# Reshaping a minibinder against an HsdR N-terminal domain protein

The target is a Bacteroidota protein containing a type I restriction enzyme HsdR N-terminal domain, and its sequence here may cover just one domain.

Target: MQKLNLPEYGFRVKVNPAGRFVLDIFRRKYVLFTPEEEVRQRFAWFLAREMGYPASLMMTEQSLKLNEMTWRCDILVHKPAGFPAVLVECKAPGVRITRETFDQVARYNLVFRVRYLMVTNGLSHYCCRVDFGLQKVVFLEEIPSYDSLE

Starting design, an 88-residue helical minibinder: QLFFTIFQIMYGVISTGEEETERVAKELQDALKNEPEDVKIFLELVKINPELYKEAVSGIEKMISKLKEGNKLRKVLEKLLKMVKEAQ

Backbone model:
Amino acid sequence: MQKLNLPEYGFRVKVNPAGRFVLDIFRRKYVLFTPEEEVRQRFAWFLAREMGYPASLMMTEQSLKLNEMTWRCDILVHKPAGFPAVLVECKAPGVRITRETFDQVARYNLVFRVRYLMVTNGLSHYCCRVDFGLQKVVFLEEIPSYDSLE
Amino acid sequence: QLFFTIFQIMYGVISTGEEETERVAKELQDALKNEPEDVKIFLELVKINPELYKEAVSGIEKMISKLKEGNKLRKVLEKLLKMVKEAQ
Repeated sequence: MQKLNLPEYGFRVKVNPAGRFVLDIFRRKYVLFTPEEEVRQRFAWFLAREMGYPASLMMTEQSLKLNEMTWRCDILVHKPAGFPAVLVECKAPGVRITRETFDQVARYNLVFRVRYLMVTNGLSHYCCRVDFGLQKVVFLEEIPSYDSLE
Repeated sequence: QLFFTIFQIMYGVISTGEEETERVAKELQDALKNEPEDVKIFLELVKINPELYKEAVSGIEKMISKLKEGNKLRKVLEKLLKMVKEAQ
């Protein structure tokens, strides 16, 4: 596996004839352990363990059905009041972060309307803050702590 | 490509210099022509979400107001604005 710019965590892994699977504690089930899934799992744990994001307020592969369309984001984080605050798009480490990656995040945020958008491939991590009232965006130098979220 | 370009327009990420606006105009024109399914999705979302509609109209109009008559981006934005309003 490629060396990631994220801490290694003690994931529960199972191997069977169908492949390698990792326990996703957010979905409470084993999922196929692909390079992209590793990024997703490590980034979610990074947010929880290092940045103070409550695991109980985080969801992976969250789906929303709206007007016959299905919308799914890689990681969704809520504030304690229950409204969505952070949306994360994860890519495998071999995938360069491009305008298409940001296009996917922008597309999802038309529906989820969160203030913080993040993109990661496990090597590079990006975050911006959206002010809907002023219709402005600020690109942040680093991933913010949960307590700093507005 | 369509969604990120619209995001940049709505949230003021684009400067009004000639080089930047020409680049964005080409990107938006290409997206409107070559990504018809994404255009349809955007217009449907605007139709069913009044807050998104207001933000889209406001952001596009604000950008148009910053651009001189004849600017390529302004022309494409006027077309996009018409499409957004007609989706209602």

The target's site includes a helical stretch from Arg99 to Leu110, with Arg113 in a loop beyond it. Strands and loops supply two further patches, from Leu66 to Trp71 and around Val130 to Val137.

All structures and binding changes here come from computer prediction, not from laboratory measurement. Each round makes one or two replacements in the working design, the best binder so far, and is judged against it.

## Gln1 to Val and Leu2 to Asn

The binder's first two residues only graze the target, both at Asp103 and Gln1 also at Glu100. Does it matter if we change Gln1 to Val and Leu2 to Asn?

The pair is predicted to impair binding and is dropped. No reliable pose emerges, so contacts cannot tell us why.

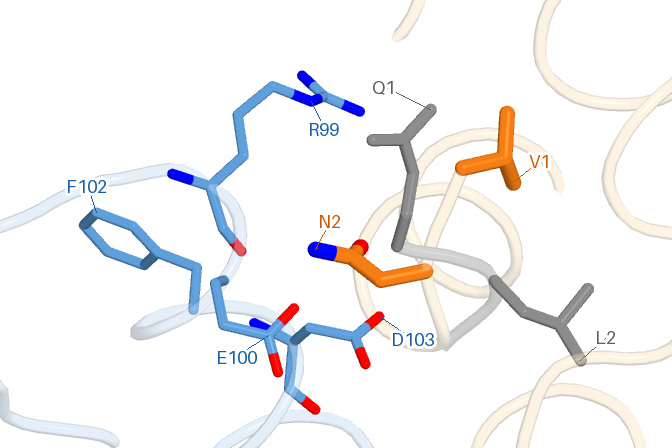
Gln1 to Val and Leu2 to Asn, overlaid on the earlier pose, with old side chains gray, new ones orange and target residues, including Glu100 and Asp103, blue. Here and below, any dashes link polar atoms that lie close in one sampled model; the text goes by what most predictions agree on, which may be fewer bonds.

## Gln8 to Leu and Ala87 to Ser

In the first helix, Gln8 hydrogen-bonds to the target's Arg99, while Ala87 in the last helix makes no lasting contact. What follows from changing Gln8 to Leu and Ala87 to Ser?

Predicted binding is about the same, and the working design stands. Leu8 merely brushes Arg99 and Ser87 stays uninvolved, suggesting that this hydrogen bond contributes little.

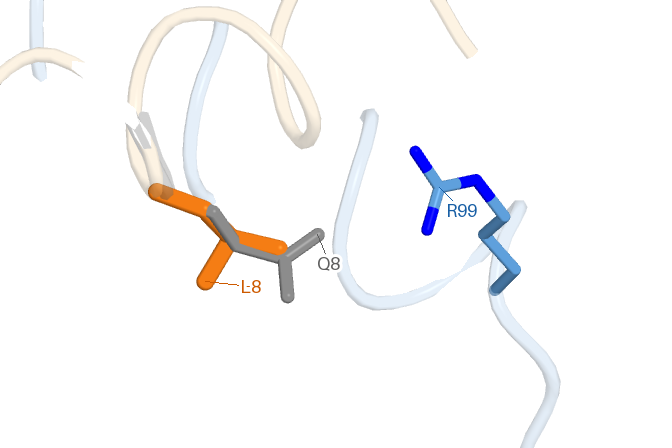
Gln8 to Leu beside the target's Arg99.

## Gln1 to Leu

Gln1 still rests lightly against the target's Glu100 and Asp103. What if the sole replacement is Gln1 to Leu?

This is predicted to improve binding and is carried forward. Leu1 packs against the target's Arg99 and Glu100, probably using the nonpolar carbon stems that even charged side chains offer.

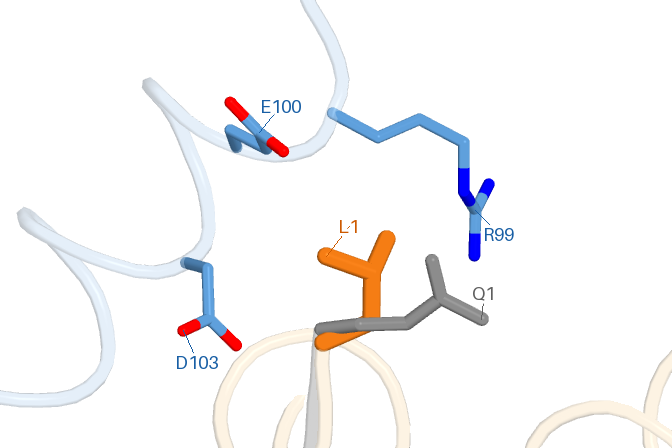
Gln1 to Leu with the target's Arg99, Glu100 and Asp103.

## Thr5 to Ile and Leu45 to Ala

Thr5 now skims the target's Arg99, and Leu45, in the third helix, lies against the target's Trp71, Leu110 and Val111. How do Thr5 to Ile and Leu45 to Ala fare?

Together they are predicted to improve binding, and both stay. Ile5 still only skims Arg99, and Ala45 retains just Leu110, but the binder's Phe42 and Glu55 gain packing on the target's Leu110 and Phe132, respectively. A smaller side chain may let the helices settle differently, though neither replacement can take the credit alone.

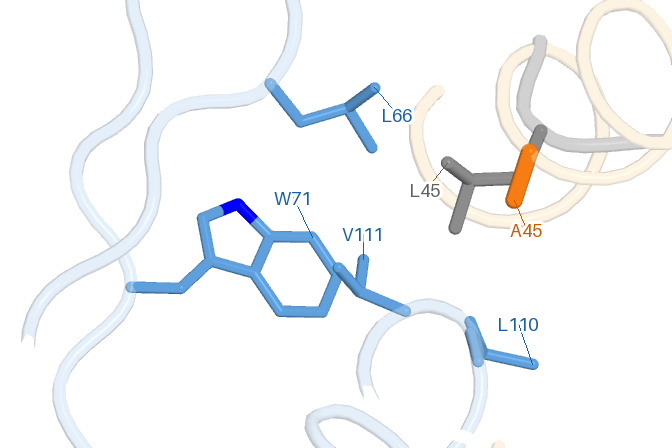
Leu45 to Ala near the target's Trp71, Leu110 and Val111.

## Glu55 to Lys

From the fourth helix, Glu55 forms a salt bridge with the target's Arg113, packs against its Phe132 and makes a backbone hydrogen bond with its Gln135. What does reversing the charge, Glu55 to Lys, do?

It is predicted to impair binding severely, so glutamate remains. The variant has no dependable pose, but the likely cause is that lysine turns an attraction to Arg113 into a repulsion.

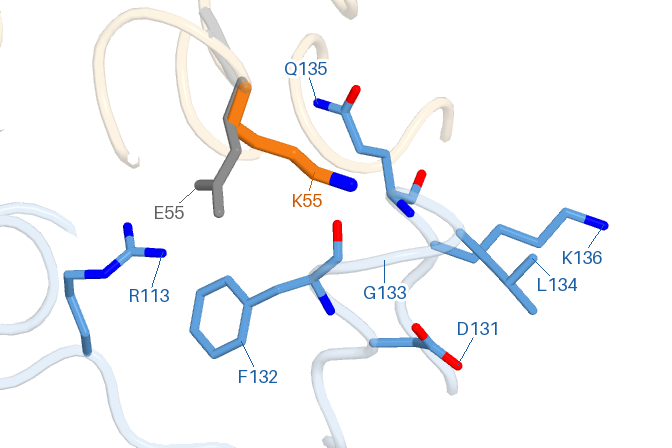
Glu55 to Lys, overlaid on the earlier pose near the target's Arg113, Phe132 and Gln135.

## Leu2 to Phe and Leu52 to Val

Leu2 now has a backbone hydrogen bond to the target's Asp103, and Leu52, in the fourth helix, leans on the target's Leu110. What happens when one grows and the other shrinks, Leu2 to Phe and Leu52 to Val?

Binding is predicted to improve, and both enter the working design. Phe2 preserves the backbone bond, while Val52 lightly touches the target's Leu110 and Arg113. The binder's Glu44 gains packing on the target's Asn67, and Glu55 shifts its packing from the target's Phe132 to Gln135. The benefit may lie in this resettling.

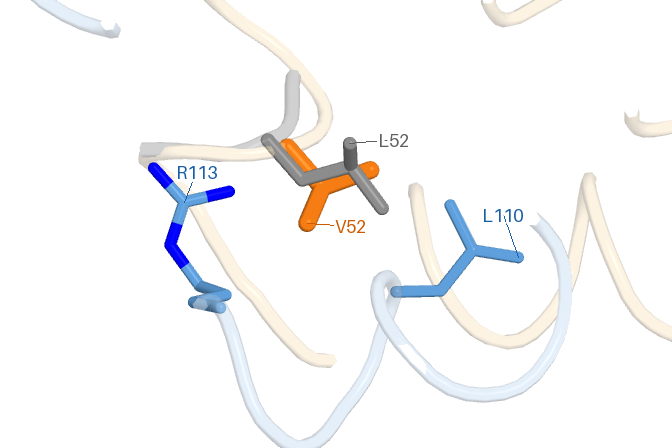
Leu52 to Val with the target's Leu110 and Arg113.

## Leu1 to Gln and Phe4 to Leu

Leu1 covers the target's Arg99 and Glu100. Phe4 sits against the target's Arg99, Phe102 and Asp103, with a backbone hydrogen bond to the last. Where do Leu1 to Gln and Phe4 to Leu lead?

They are predicted to impair binding and are set aside. Gln1 loses Glu100, whereas Leu4 keeps the same partners. Undoing the earlier gain at position 1 could be explanation enough, leaving the ring's value uncertain.

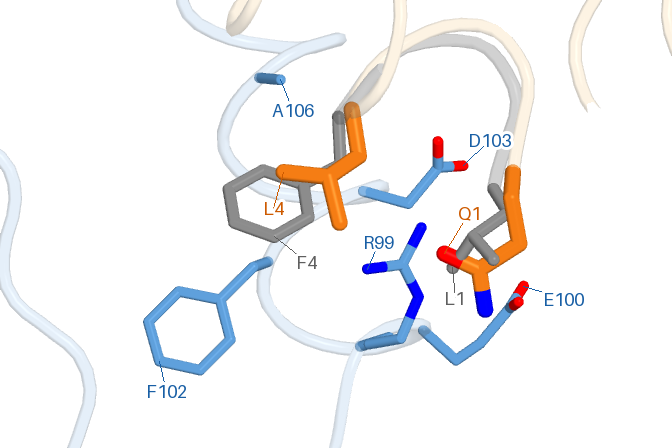
Leu1 to Gln and Phe4 to Leu by the target's Arg99, Glu100 and Phe102.

## Leu1 to Phe and Phe3 to Tyr

Phe3 nestles among the target's Asp103, Ala106, Arg107 and Leu110, along the same helix that Leu1 touches. Suppose we enlarge both, Leu1 to Phe and Phe3 to Tyr?

The prediction is greatly impaired binding, and neither is kept. Both positions retain their partners, and the binder's Glu44 loses its packing on the target's Asn67. That hardly explains so large a decline.

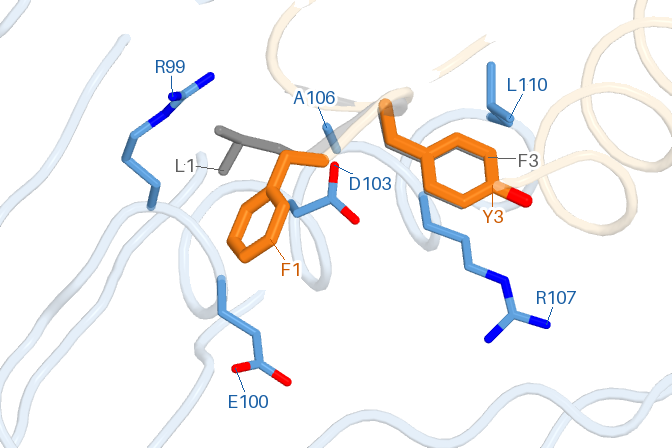
Leu1 to Phe and Phe3 to Tyr with the target's Arg99, Asp103, Arg107 and Leu110.

## Phe2 to Ala and Ala45 to Pro

Phe2 makes its backbone bond to the target's Asp103, and Ala45 meets the target's Leu110. What should we expect of Phe2 to Ala and Ala45 to Pro?

This combination is predicted to impair binding sharply and is discarded. Pro45 adds the target's Trp71 and its helix gains other contacts, but Ala2 loses the backbone bond. Leu1 also lets go of the target's Arg99 and Glu100, and Phe3 of the target's Ala106. Proline may distort the third helix, or Ala2 may loosen the start of the first.

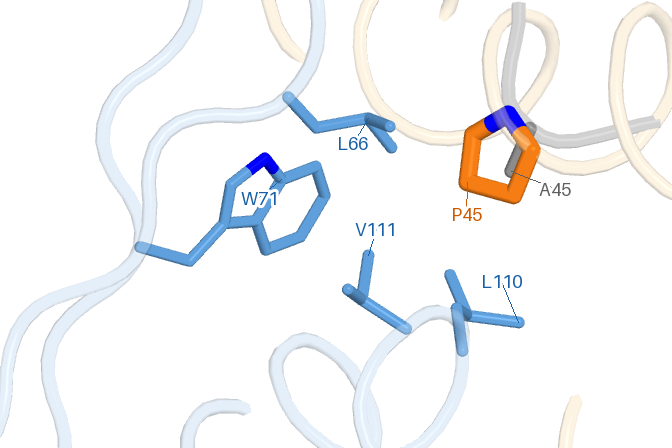
Ala45 to Pro near the target's Trp71 and Leu110.

## Phe2 to Trp and Phe7 to Leu

Phe7 occupies a nonpolar patch formed by the target's Ala106, Leu117, Val130 and Val137, while Phe2 bonds to the target's Asp103. How does the binder respond to Phe2 to Trp and Phe7 to Leu?

Predicted binding is heavily impaired, with no trustworthy pose, so both phenylalanines stay. Leucine may underfill the patch, or tryptophan may crowd its surroundings.

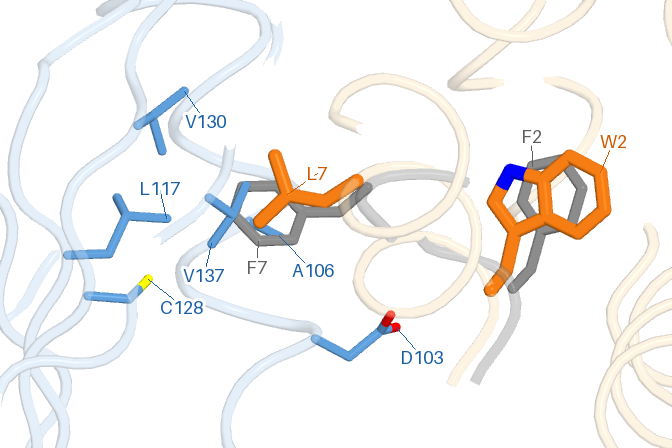
Phe2 to Trp and Phe7 to Leu with the target's Asp103, Leu117, Val130 and Val137.

## Glu37 to Lys

Glu37, in the third helix, has no persistent partner on the target. What comes of the charge reversal Glu37 to Lys?

It leaves predicted binding essentially unchanged and is not adopted. Lys37 finds no partner either, so charge probably matters little here.

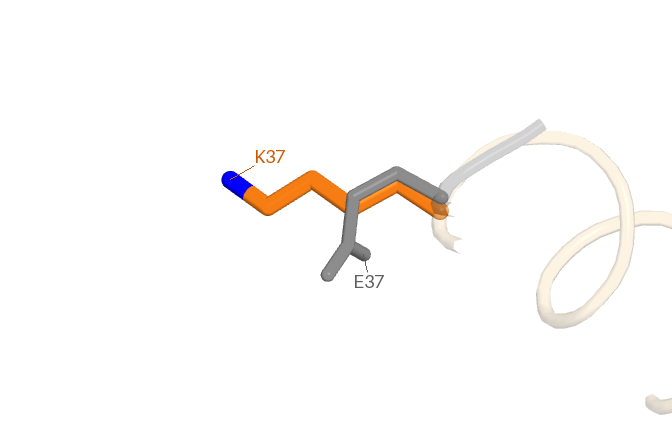
Glu37 to Lys, with no target residue near enough to draw.

## Tyr11 to Trp and Glu55 to Phe

Tyr11 spreads across the target's Val130, Phe132, Gln135, Lys136 and Val137, and Glu55 engages the target's Arg113 and Gln135. What is the effect of Tyr11 to Trp with Glu55 to Phe?

The replacements are predicted to impair binding greatly and are left behind. No convincing pose appears. Removing the salt bridge is a plausible cause, although tryptophan may also fit poorly.

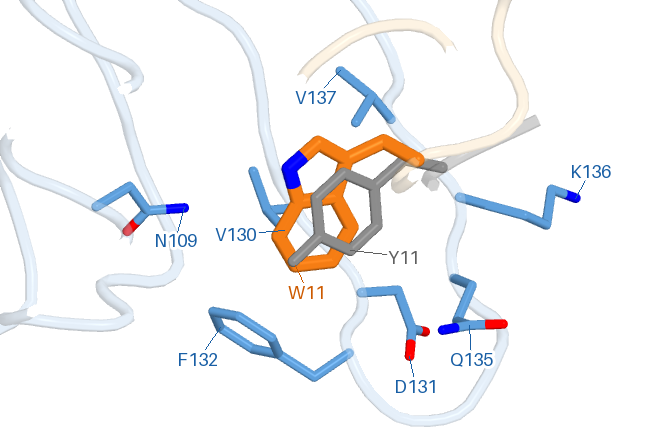
Tyr11 to Trp among the target's Val130, Phe132, Gln135 and Val137.

## Glu44 to Tyr and Glu55 to Trp

Glu44, in the third helix, touches and hydrogen-bonds to the target's Asn67, while Glu55 pairs with the target's Arg113. What if both become aromatic, Glu44 to Tyr and Glu55 to Trp?

Severely impaired binding is predicted, again without a reliable pose, and the working design is retained. Every replacement of Glu55 has accompanied a steep decline, which points to its negative charge, though Tyr44 could contribute here.

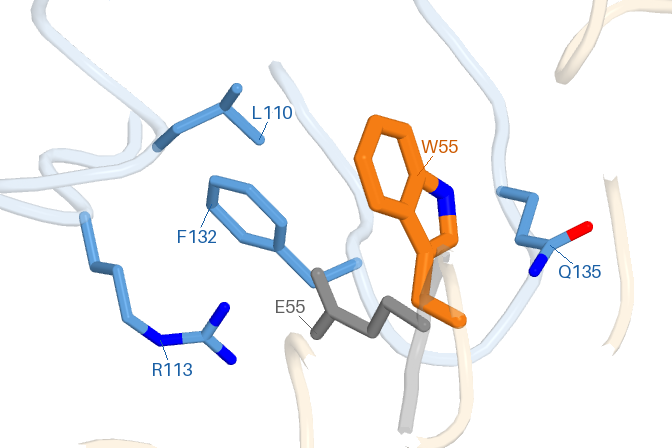
Glu55 to Trp by the target's Arg113, Phe132 and Gln135.

## Phe3 to Asp and Phe4 to Gly

These neighbouring rings cover the target's helix from Arg99 to Leu110, and both residues make backbone bonds to its Asp103. How do Phe3 to Asp and Phe4 to Gly turn out?

They are predicted to impair binding drastically, yield no credible pose and are dropped. Lost packing is a likely reason. Aspartate could also repel Asp103, and glycine tends to destabilize helices.

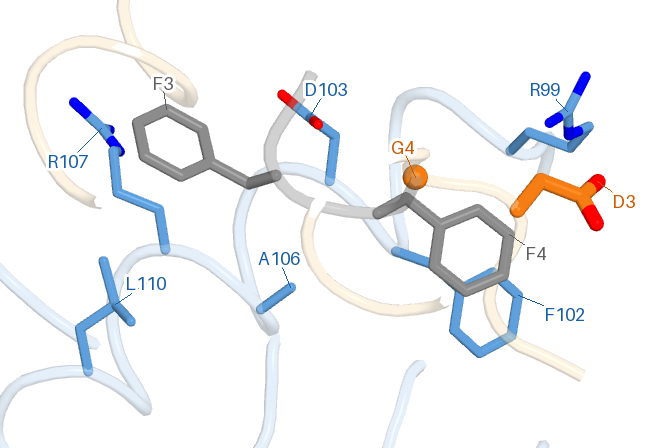
Phe3 to Asp and Phe4 to Gly, overlaid on the earlier pose by the target's Phe102, Asp103 and Arg107.

## Ile41 to Val and Ile48 to Val

On the third helix, Ile41 rests on the target's Met69 and Trp71, while Ile48 just reaches the target's Leu66 and Asn67. Does trimming a carbon from each, Ile41 to Val and Ile48 to Val, register?

Predicted binding holds roughly level, and the isoleucines remain. The valines make the same contacts, so this patch seems to tolerate a small loss of bulk.

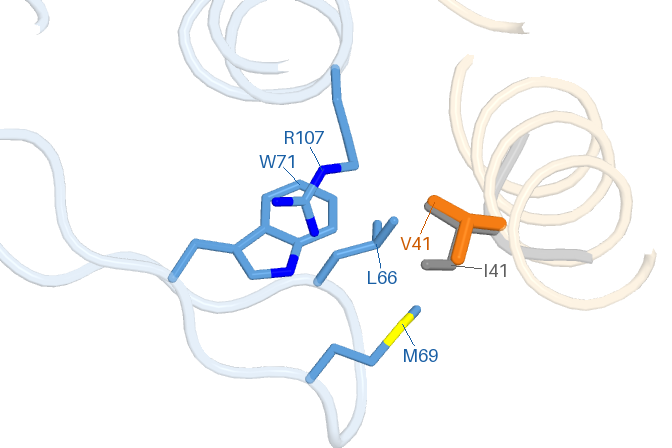
Ile41 to Val with the target's Met69 and Trp71.

## Phe4 to Tyr and Glu44 to Ile

Phe4 lies on the target's Arg99, Phe102 and Asp103, and Glu44 hydrogen-bonds to the target's Asn67. What results from Phe4 to Tyr and Glu44 to Ile?

The pair is predicted to improve binding and joins the working design. Tyr4 keeps the same contacts, Ile44 packs against Asn67 without the hydrogen bond, and Leu1 gains a backbone bond to the target's Asp103. That bond may help, as may removing a charge from the interface, but the two replacements cannot be separated.

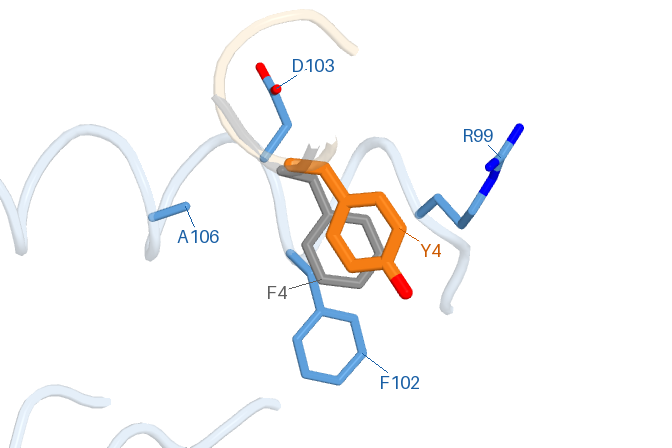
Phe4 to Tyr beside the target's Arg99, Phe102 and Asp103.

## Ala45 to Leu and Val52 to Asn

Ala45 contacts the target's Leu110, and Val52 now packs against the target's Arg113. What happens with Ala45 to Leu, restoring the original residue, and Val52 to Asn?

These are predicted to impair binding strongly, with no dependable pose, and neither is kept. Leu45 was accommodated in earlier designs, so either it no longer fits or polar asparagine suits position 52 poorly.

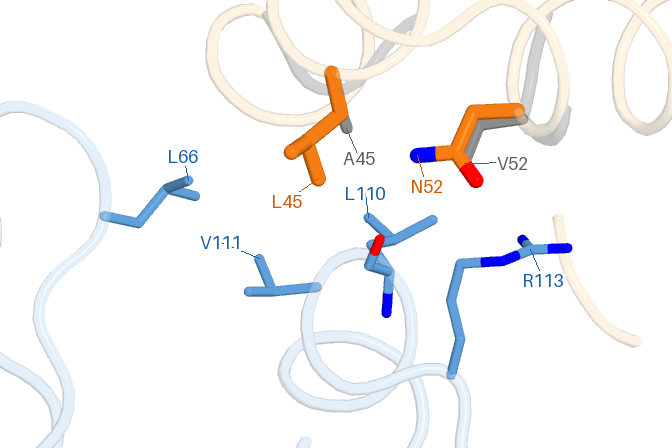
Ala45 to Leu and Val52 to Asn, overlaid on the earlier pose near the target's Leu110 and Arg113.

## What this target wants from a binder

The best design carries Gln1 to Leu, Leu2 to Phe, Phe4 to Tyr, Thr5 to Ile, Glu44 to Ile, Leu45 to Ala and Leu52 to Val. It is predicted to bind far better than the start, with a confidently modelled interface.

Final design: LFFYIIFQIMYGVISTGEEETERVAKELQDALKNEPEDVKIFLIAVKINPEVYKEAVSGIEKMISKLKEGNKLRKVLEKLLKMVKEAQ

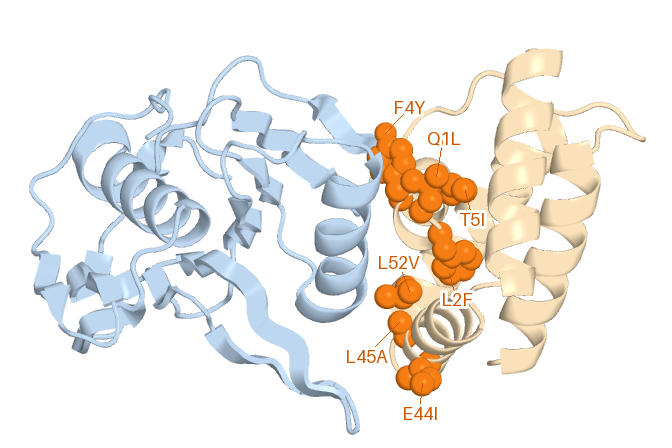
The final complex, with the target pale blue, the binder pale orange and side chains that differ from the start as orange spheres.

The predictions favor an aromatic face on the binder's first helix: Phe3 and Tyr4 against the target's helix, Phe7 in the nonpolar patch and Tyr11 around the target's Val137. Leucine at position 1, the only gain isolated by a single replacement, adds packing, and the first four residues make backbone hydrogen bonds to the target's Asp103.

They also favor glutamate at binder position 55, opposite the target's Arg113. Compact nonpolar residues at 45 and 52, phenylalanine at 2 and isoleucine at 44 appear suitable, though that evidence comes from paired replacements. Binder positions 8, 37, 41, 48 and 87 tolerate the changes tried.

The predictions argue against replacing Glu55, stripping the first helix of its rings, or assuming that larger rings fit better. Proline at 45 and asparagine at 52 are also suspect, though neither is tested alone.